User: The target is a response regulator receiver protein from Pseudomonadota: MSLRVLLVDDSKVSRLALTKSLRKIDESLQISEVNSADAAEQHLANENVDLMLIDFNMPERDGLELAEVVTATYPHIKQTLVTANIQDAIRERAAEMGLAFIGKPVKPEELANIIGG

The starting binder is an antibody Fv: VH: QVQLQQSGPRLVRPSQTLSLTCAISGDSVSGRTVLWSWIRQSPSRGLEWLGRTRYFFFWLNDYAVSVKSRITVNPDTSRNQFTLQLNSVTPEDTALYYCARTRFYRSGSGLKRSSYWGQGTLVTVSS VL: QSALTQPASVSGSPGQSITISCTGTSSDVEYNDYFNWYQQHPDKAPKVLLYEVSKRASGVSSRFSGSKSGNTASLTISGLQAEDQADYHCSSVASGSTRVFGGGTKLTVL

Predicted complex (target, then binder):
Amino acid sequence: MSLRVLLVDDSKVSRLALTKSLRKIDESLQISEVNSADAAEQHLANENVDLMLIDFNMPERDGLELAEVVTATYPHIKQTLVTANIQDAIRERAAEMGLAFIGKPVKPEELANIIGG
Amino acid sequence: QVQLQQSGPRLVRPSQTLSLTCAISGDSVSGRTVLWSWIRQSPSRGLEWLGRTRYFFFWLNDYAVSVKSRITVNPDTSRNQFTLQLNSVTPEDTALYYCARTRFYRSGSGLKRSSYWGQGTLVTVSS
Amino acid sequence: QSALTQPASVSGSPGQSITISCTGTSSDVEYNDYFNWYQQHPDKAPKVLLYEVSKRASGVSSRFSGSKSGNTASLTISGLQAEDQADYHCSSVASGSTRVFGGGTKLTVL
């Protein structure tokens, strides 16, 4: 049974890089992509997702705001915040919410741990 | 219903600091589903987004690259307002300054947006 | 220059449809859906018409519609009316989650 992964990031270049790295780890992953928090919520209303990789820096609604909604509404989804923004406040809040946290540029071993764990 | 009331000086001398205030009624500056923005408009430059502040567990600010070294947007929860501070102004900063609220809310099956702009404050920078 | 390019002016007759373009010049603008459209009458603040390319703001007539193809967003006004004469602005998000505006388009209804 393949994992259903949702990538949430407003940068297509970032999503392409993440998809490429994920495919190297497990070619069977079912990967969907959205470019905003709004689009993510719409996707989740219509499709089942096992794992989300969420960028913090998105226009208007950030990744932590989205993660709060997902935690409240879809508690079964494993969430990872993936961001170039490594401020301690963001990391600490992610930890309090039970999110995994990966800094950009993303290391392959960190993605493998998220997928395998 | 939200109301945004702008205040501040209409004339500022070059090299001084431009300070504007946007007082809020009918909403909270620390609302979790709201963005508070400053935008300006001039004949030569058109509309320019300057920056915004919002609250989500902590205050988050984003600023336009063109003014990033000179701008601060400050929320004030005790007075329910937010301010623009633009340092080291030049005549190029002469513009009509707007504050604006963008609110996210759920309606039916989706998340929607409403935006409300103040009427603007014309600020002239000259000697 | 501006990261978003709009024509300086467009014109149309009552009852016609017109389209205003807004073209991004960077890859971050080309690949995002954060295009907004604004209407501004003389001496008034801008009013949001559309957000996220095609979603109408509350109270906006269905005569206003939006689309995007590649790095170009389009505002279409059908059944042109005299009150549609105004300035129209687009905006989008550039890298770093900053918002940028186009230069604006003056619509004249003849």

What does the site look like?

Model: The Fv covers the target loop from F56 to D62 and nearby helices. The target presents acidic D38, E41, E60, D62, E65 and E68, basic R61, and nonpolar F56, P59 and L64. Numbering runs sequentially along each chain, heavy and light included. All structures and outcomes here are model predictions, not experimental findings. Each candidate is compared with the parent, the best design so far.

User: Heavy R54 forms salt bridges with target D62 and E65. Should heavy R54N go into the affinity-maturation round?

Model: No; it is predicted to undermine binding. No reliable pose emerges, but a short, neutral asparagine probably cannot replace arginine between two carboxylates.

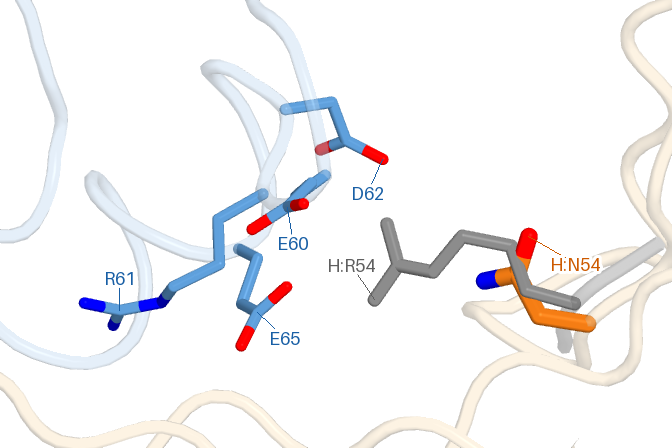
Heavy R54N is laid onto the parent's pose, with the old side chain gray, the new one orange, and target E60, R61, D62 and E65 blue. Here and below, any dashes link polar atoms that lie close in one sampled model; some don't hold up in repeat predictions, and the text doesn't count them.

User: Heavy L60 rests against target F56. Would heavy L60F be a step backward?

Model: Yes, predicted binding worsens sharply. The pose is uncertain; the rigid ring may not fit where leucine does.

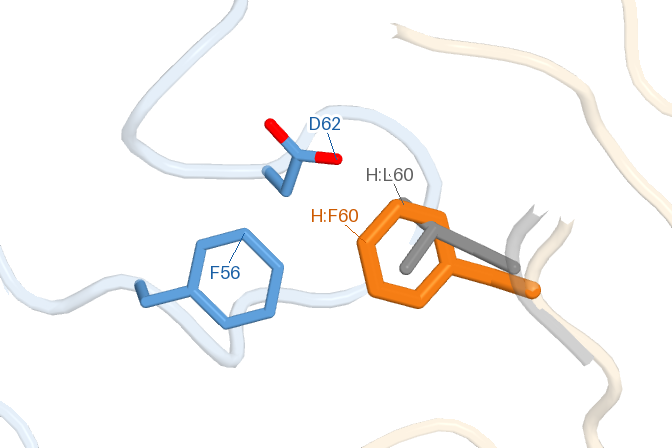
Heavy L60F is shown with target F56 and D62.

User: Heavy F56 contacts target L64, E65 and E68, and heavy L111 contacts target R61. Is binding better after heavy F56N + L111Y, or not?

Model: Far better in the prediction, and this becomes the parent. Heavy N56 hydrogen-bonds to target D62 and still touches L64, while heavy Y111 lies against target R61 and hydrogen-bonds to E65. Heavy R54 trades its salt bridges for hydrogen bonds to target N57 and the M58 backbone, and heavy R52 gains one to the target P59 backbone. Polar groups plausibly suit this acidic surface, though this candidate cannot divide the credit.

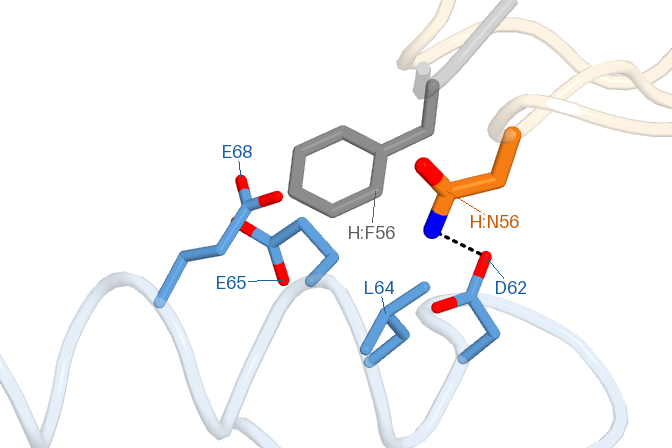
Heavy F56N is shown with target D62, L64, E65 and E68.

User: Heavy R52 bonds to the target P59 backbone, and heavy R54 to target N57 and the M58 and E60 backbone. Does heavy R52I + R54I make the association less stable?

Model: Yes, much less stable as modelled, with no dependable pose. Isoleucine side chains cannot donate hydrogen bonds, so the pair likely loses its hold on the loop.

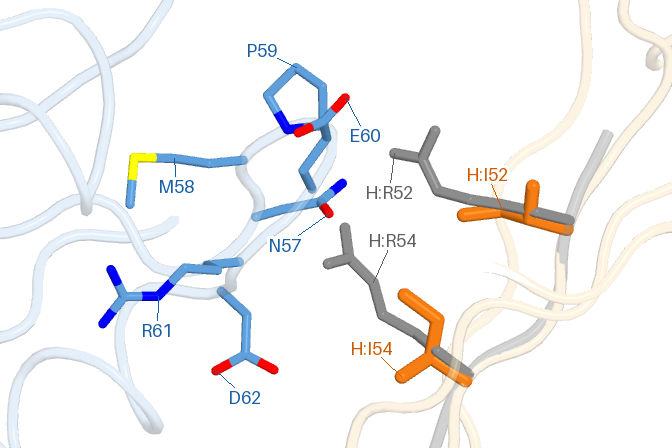
Heavy R52I + R54I is laid onto the parent's pose beside target N57, M58, P59, E60, R61 and D62.

User: Heavy R54 bonds to that loop, and heavy N56 to target D62. Should I expect heavy R54I + N56I to leave binding intact, or change it?

Model: Expect a large change for the worse. The complex is poorly defined, and removing two neighbouring hydrogen-bond donors is a plausible cause.

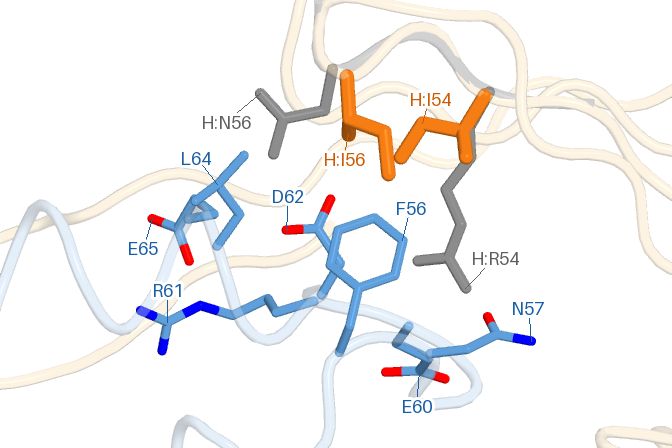
Heavy R54I + N56I is laid onto the parent's pose beside target F56, N57, E60, R61, D62, L64 and E65.

User: Light N36 only grazes target E60. Is the light N36W variant a stronger binder than the parent?

Model: Yes, it is predicted to be stronger and becomes the parent. Tryptophan lies against target E60 and hydrogen-bonds to it, suggesting that the indole spans a gap asparagine leaves open. Nearby, heavy R54 exchanges its bond to target N57 for one to the P59 backbone.

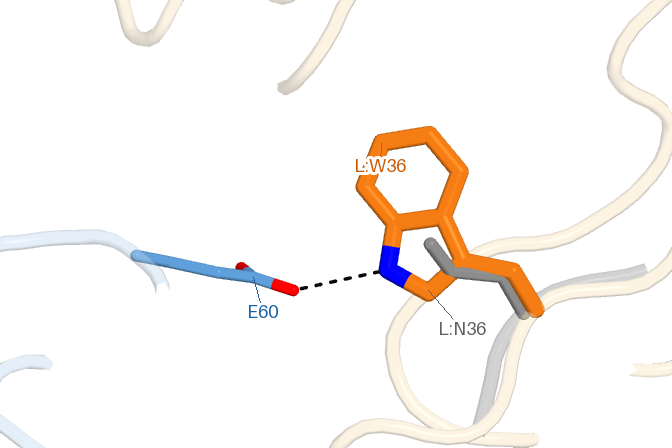
Light N36W is shown with target E60.

User: Heavy L35 brushes target P59 and E60, and light V93 sits against target P59. Should heavy L35N + light V93I go into the maturation round?

Model: No; the pair badly undermines predicted binding and gives no trustworthy pose. Asparagine may disturb local packing, or isoleucine may crowd the proline; the two effects cannot be separated.

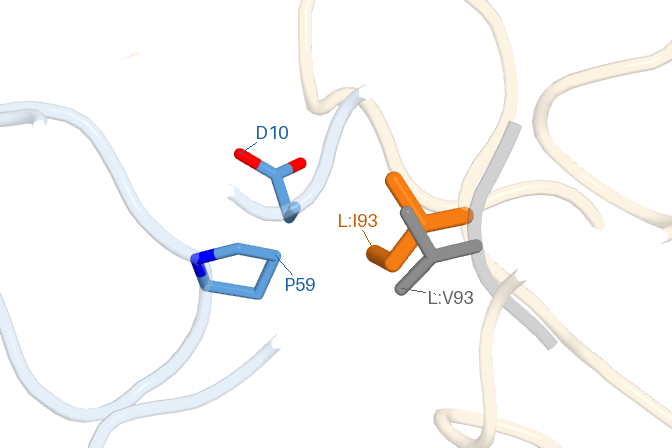
Light V93I is shown with target D10 and P59.

User: Would light V93F alone, at that same contact with target P59, be a step backward?

Model: Yes, computed binding worsens. The ring touches both target P59 and E60, but heavy R52 and R54 lose backbone hydrogen bonds to that loop. The added bulk seems to nudge the loop away from them.

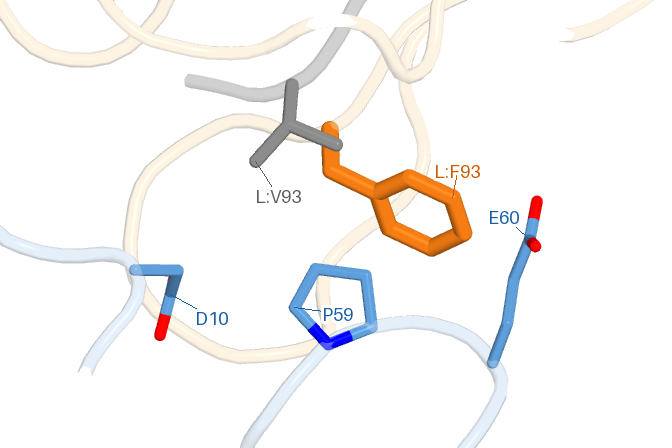
Light V93F is shown with target D10, P59 and E60.

User: Heavy N56 bonds to target D62, and heavy F104 lies over target E60 and R61. Is binding better after heavy N56F + F104L, or not?

Model: Not better; it is predicted to be far worse. Heavy F56 contacts target L64 and E65 instead of bonding to D62, and heavy R54 loses its bond to target P59. Heavy L104 keeps the same neighbours, though it may cover them less well than a ring.

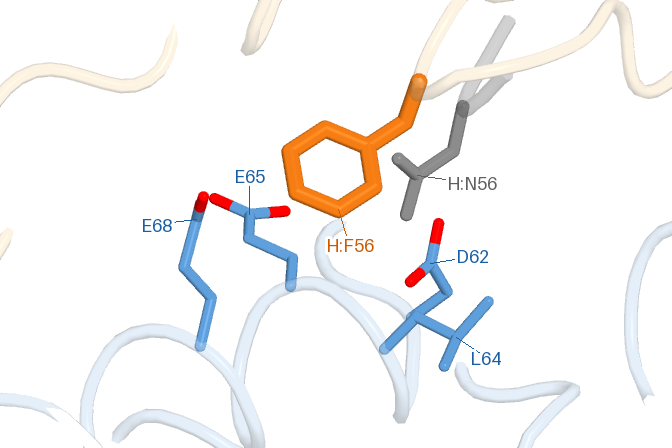
Heavy N56F is shown with target D62, L64, E65 and E68.

User: Heavy Y111 lies against target R61. Does the reversion heavy Y111L make the association less stable?

Model: Yes, the modelled association is less stable. Leucine touches target D38 instead, and heavy R52 and R54 both lose their bonds to the target P59 backbone. Tyrosine therefore appears to contribute in its own right, perhaps because its flat ring suits the arginine and steadies the loop.

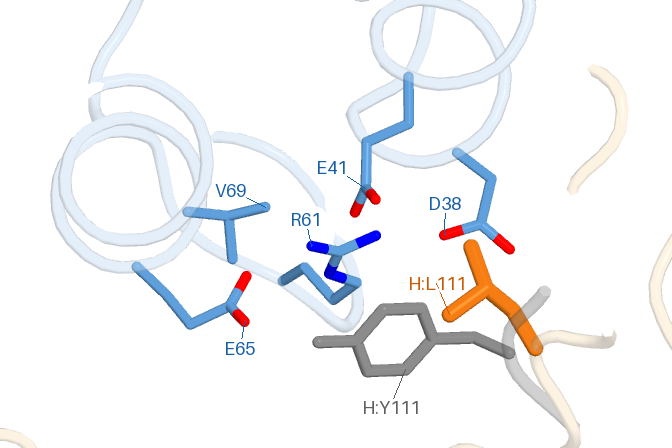
Heavy Y111L is shown with target D38, E41, R61, E65 and V69.

User: Light Y31 touches target K12 and bonds through its backbone to target N35, while light R99 pairs with target E60. Should I expect light Y31E + R99T to leave binding intact, or change it?

Model: Expect a change for the worse. Light E31 keeps those contacts and adds a salt bridge to target R15, but light T99 makes no lasting contact, and heavy R52 and R54 lose backbone bonds. The peripheral gain probably cannot repay the losses at the centre.

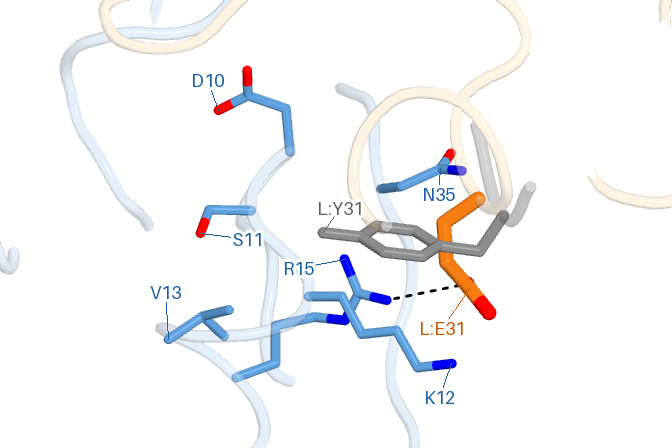
Light Y31E is shown with target D10, S11, K12, V13, R15 and N35.

User: Heavy R54 bonds to the backbone of target M58, P59 and E60, and light V93 touches target P59. Is heavy R54L + light V93L a stronger binder than the parent?

Model: No, it is predicted to be weaker. The Fv docks differently, with heavy L54 on target A95 and light L93 against target D88, A89 and E92. The shift suggests that the two leucines no longer support the original fit around the loop.

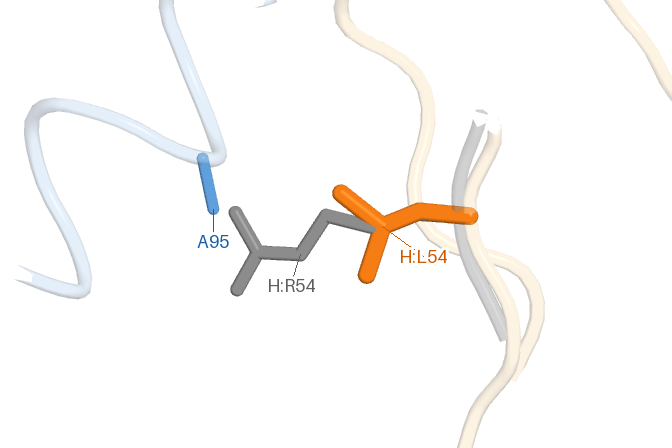
Heavy R54L is shown with target A95, with the parent laid onto the candidate's pose.

User: Heavy R106 forms a salt bridge with target E41 but also sits near the like-charged target R61. Should heavy R106L go into the maturation round?

Model: No; predicted binding suffers greatly, and no clear pose remains. The salt bridge presumably outweighs any repulsion from target R61.

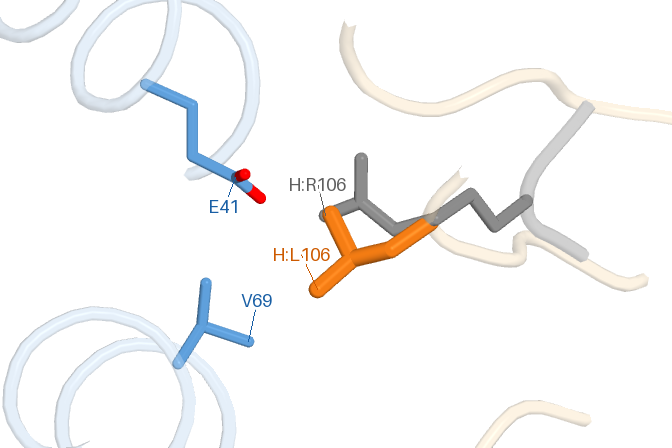
Heavy R106L is shown with target E41 and V69.

User: Heavy N56 touches and hydrogen-bonds to target D62. Would heavy N56F by itself be a step backward?

Model: Yes, modelled binding worsens. Phenylalanine again meets target L64 and E65, at the cost of the D62 bond and heavy R54's bond to target P59. This supports a role for the polar asparagine. The drop is smaller than with heavy N56F + F104L, implying that F104L adds harm in that pair.

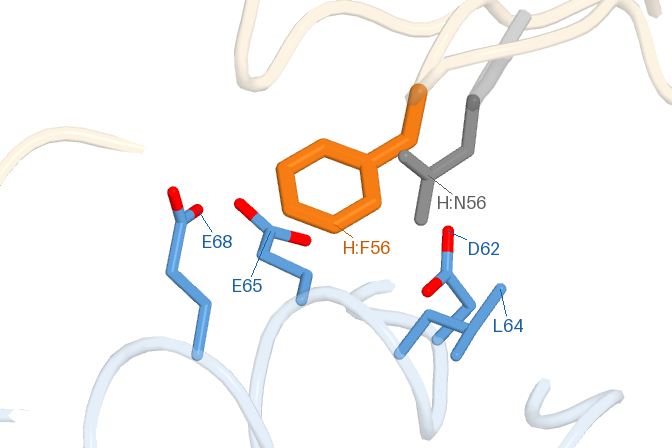
Heavy N56F is shown with target D62, L64, E65 and E68.

User: Heavy R32 forms a salt bridge with target E68, as light R99 does with target E60. Is binding better after heavy R32G + light R99P, or not?

Model: No, it is computed to be worse. Neither new residue holds a steady contact, and heavy R52 and R54 lose backbone bonds. The missing charge pairs are a likely cause, although glycine and proline could also reshape the antibody loops.

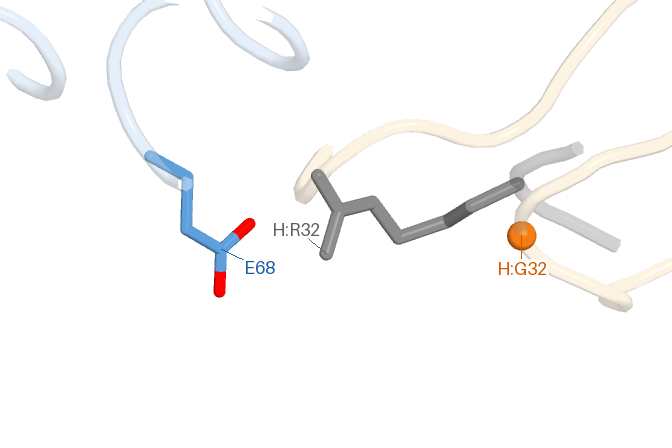
Heavy R32G is shown with target E68.

User: Light E52 sits close to target D38, another carboxylate. Does light E52T make the association less stable?

Model: No, the predicted association becomes more stable, and the substitution is kept. Threonine has no persistent contact with the target, so the benefit probably comes from removing repulsion.

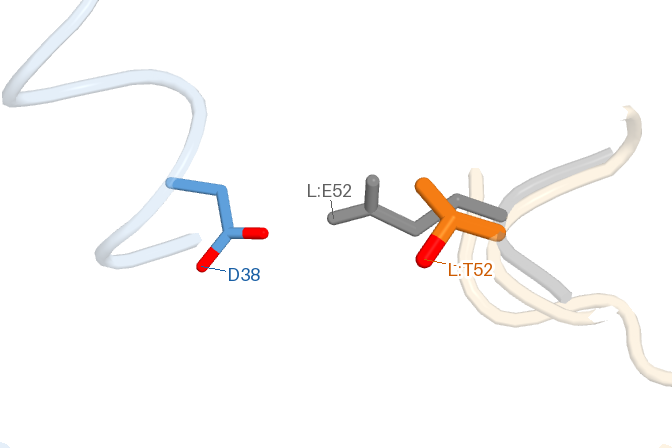
Light E52T is shown with target D38.

User: Which design is best overall?

Model: The one carrying heavy F56N + L111Y and light N36W + E52T. It is predicted to bind far better than the start, with a confidently modelled interface: VH: QVQLQQSGPRLVRPSQTLSLTCAISGDSVSGRTVLWSWIRQSPSRGLEWLGRTRYNFFWLNDYAVSVKSRITVNPDTSRNQFTLQLNSVTPEDTALYYCARTRFYRSGSGYKRSSYWGQGTLVTVSS VL: QSALTQPASVSGSPGQSITISCTGTSSDVEYNDYFWWYQQHPDKAPKVLLYTVSKRASGVSSRFSGSKSGNTASLTISGLQAEDQADYHCSSVASGSTRVFGGGTKLTVL

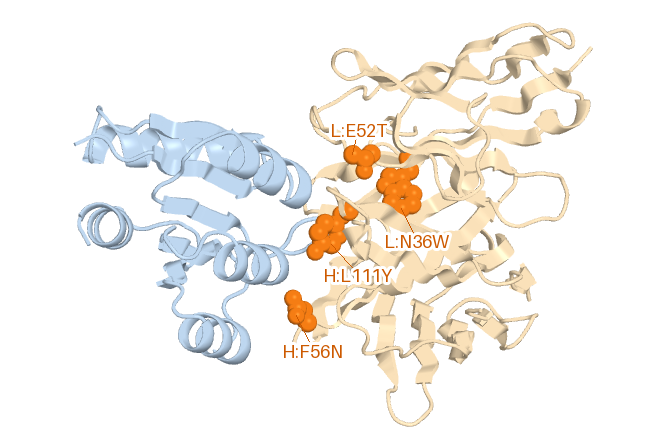
The final complex shows the target in pale blue, the binder in pale orange, and side chains changed from the start as orange spheres.

User: What does this target want from a binder?

Model: The predictions favor a polar grip on the target loop around P59 and E60. Arginines at heavy 52 and 54 bond to its backbone, asparagine at heavy 56 bonds to target D62, and tryptophan at light 36 reaches target E60. Aromatic rings at heavy 104 and 111 cover target R61, with the tyrosine also bonding to target E65 in the final model.

They also favor positive charge facing the target's acids: heavy R106 with E41, heavy R32 with E68, light R99 with E60, and heavy R113 with D38 and E60. Of these, only heavy R106 is tested alone, and heavy R113 is never varied. At light 52, neutral threonine is preferred to an acid.

The predictions argue against putting phenylalanine at the apparently snug heavy L60 and light V93 contacts, replacing the loop's hydrogen-bond donors with hydrophobic side chains, and giving up a central salt bridge for one at the edge.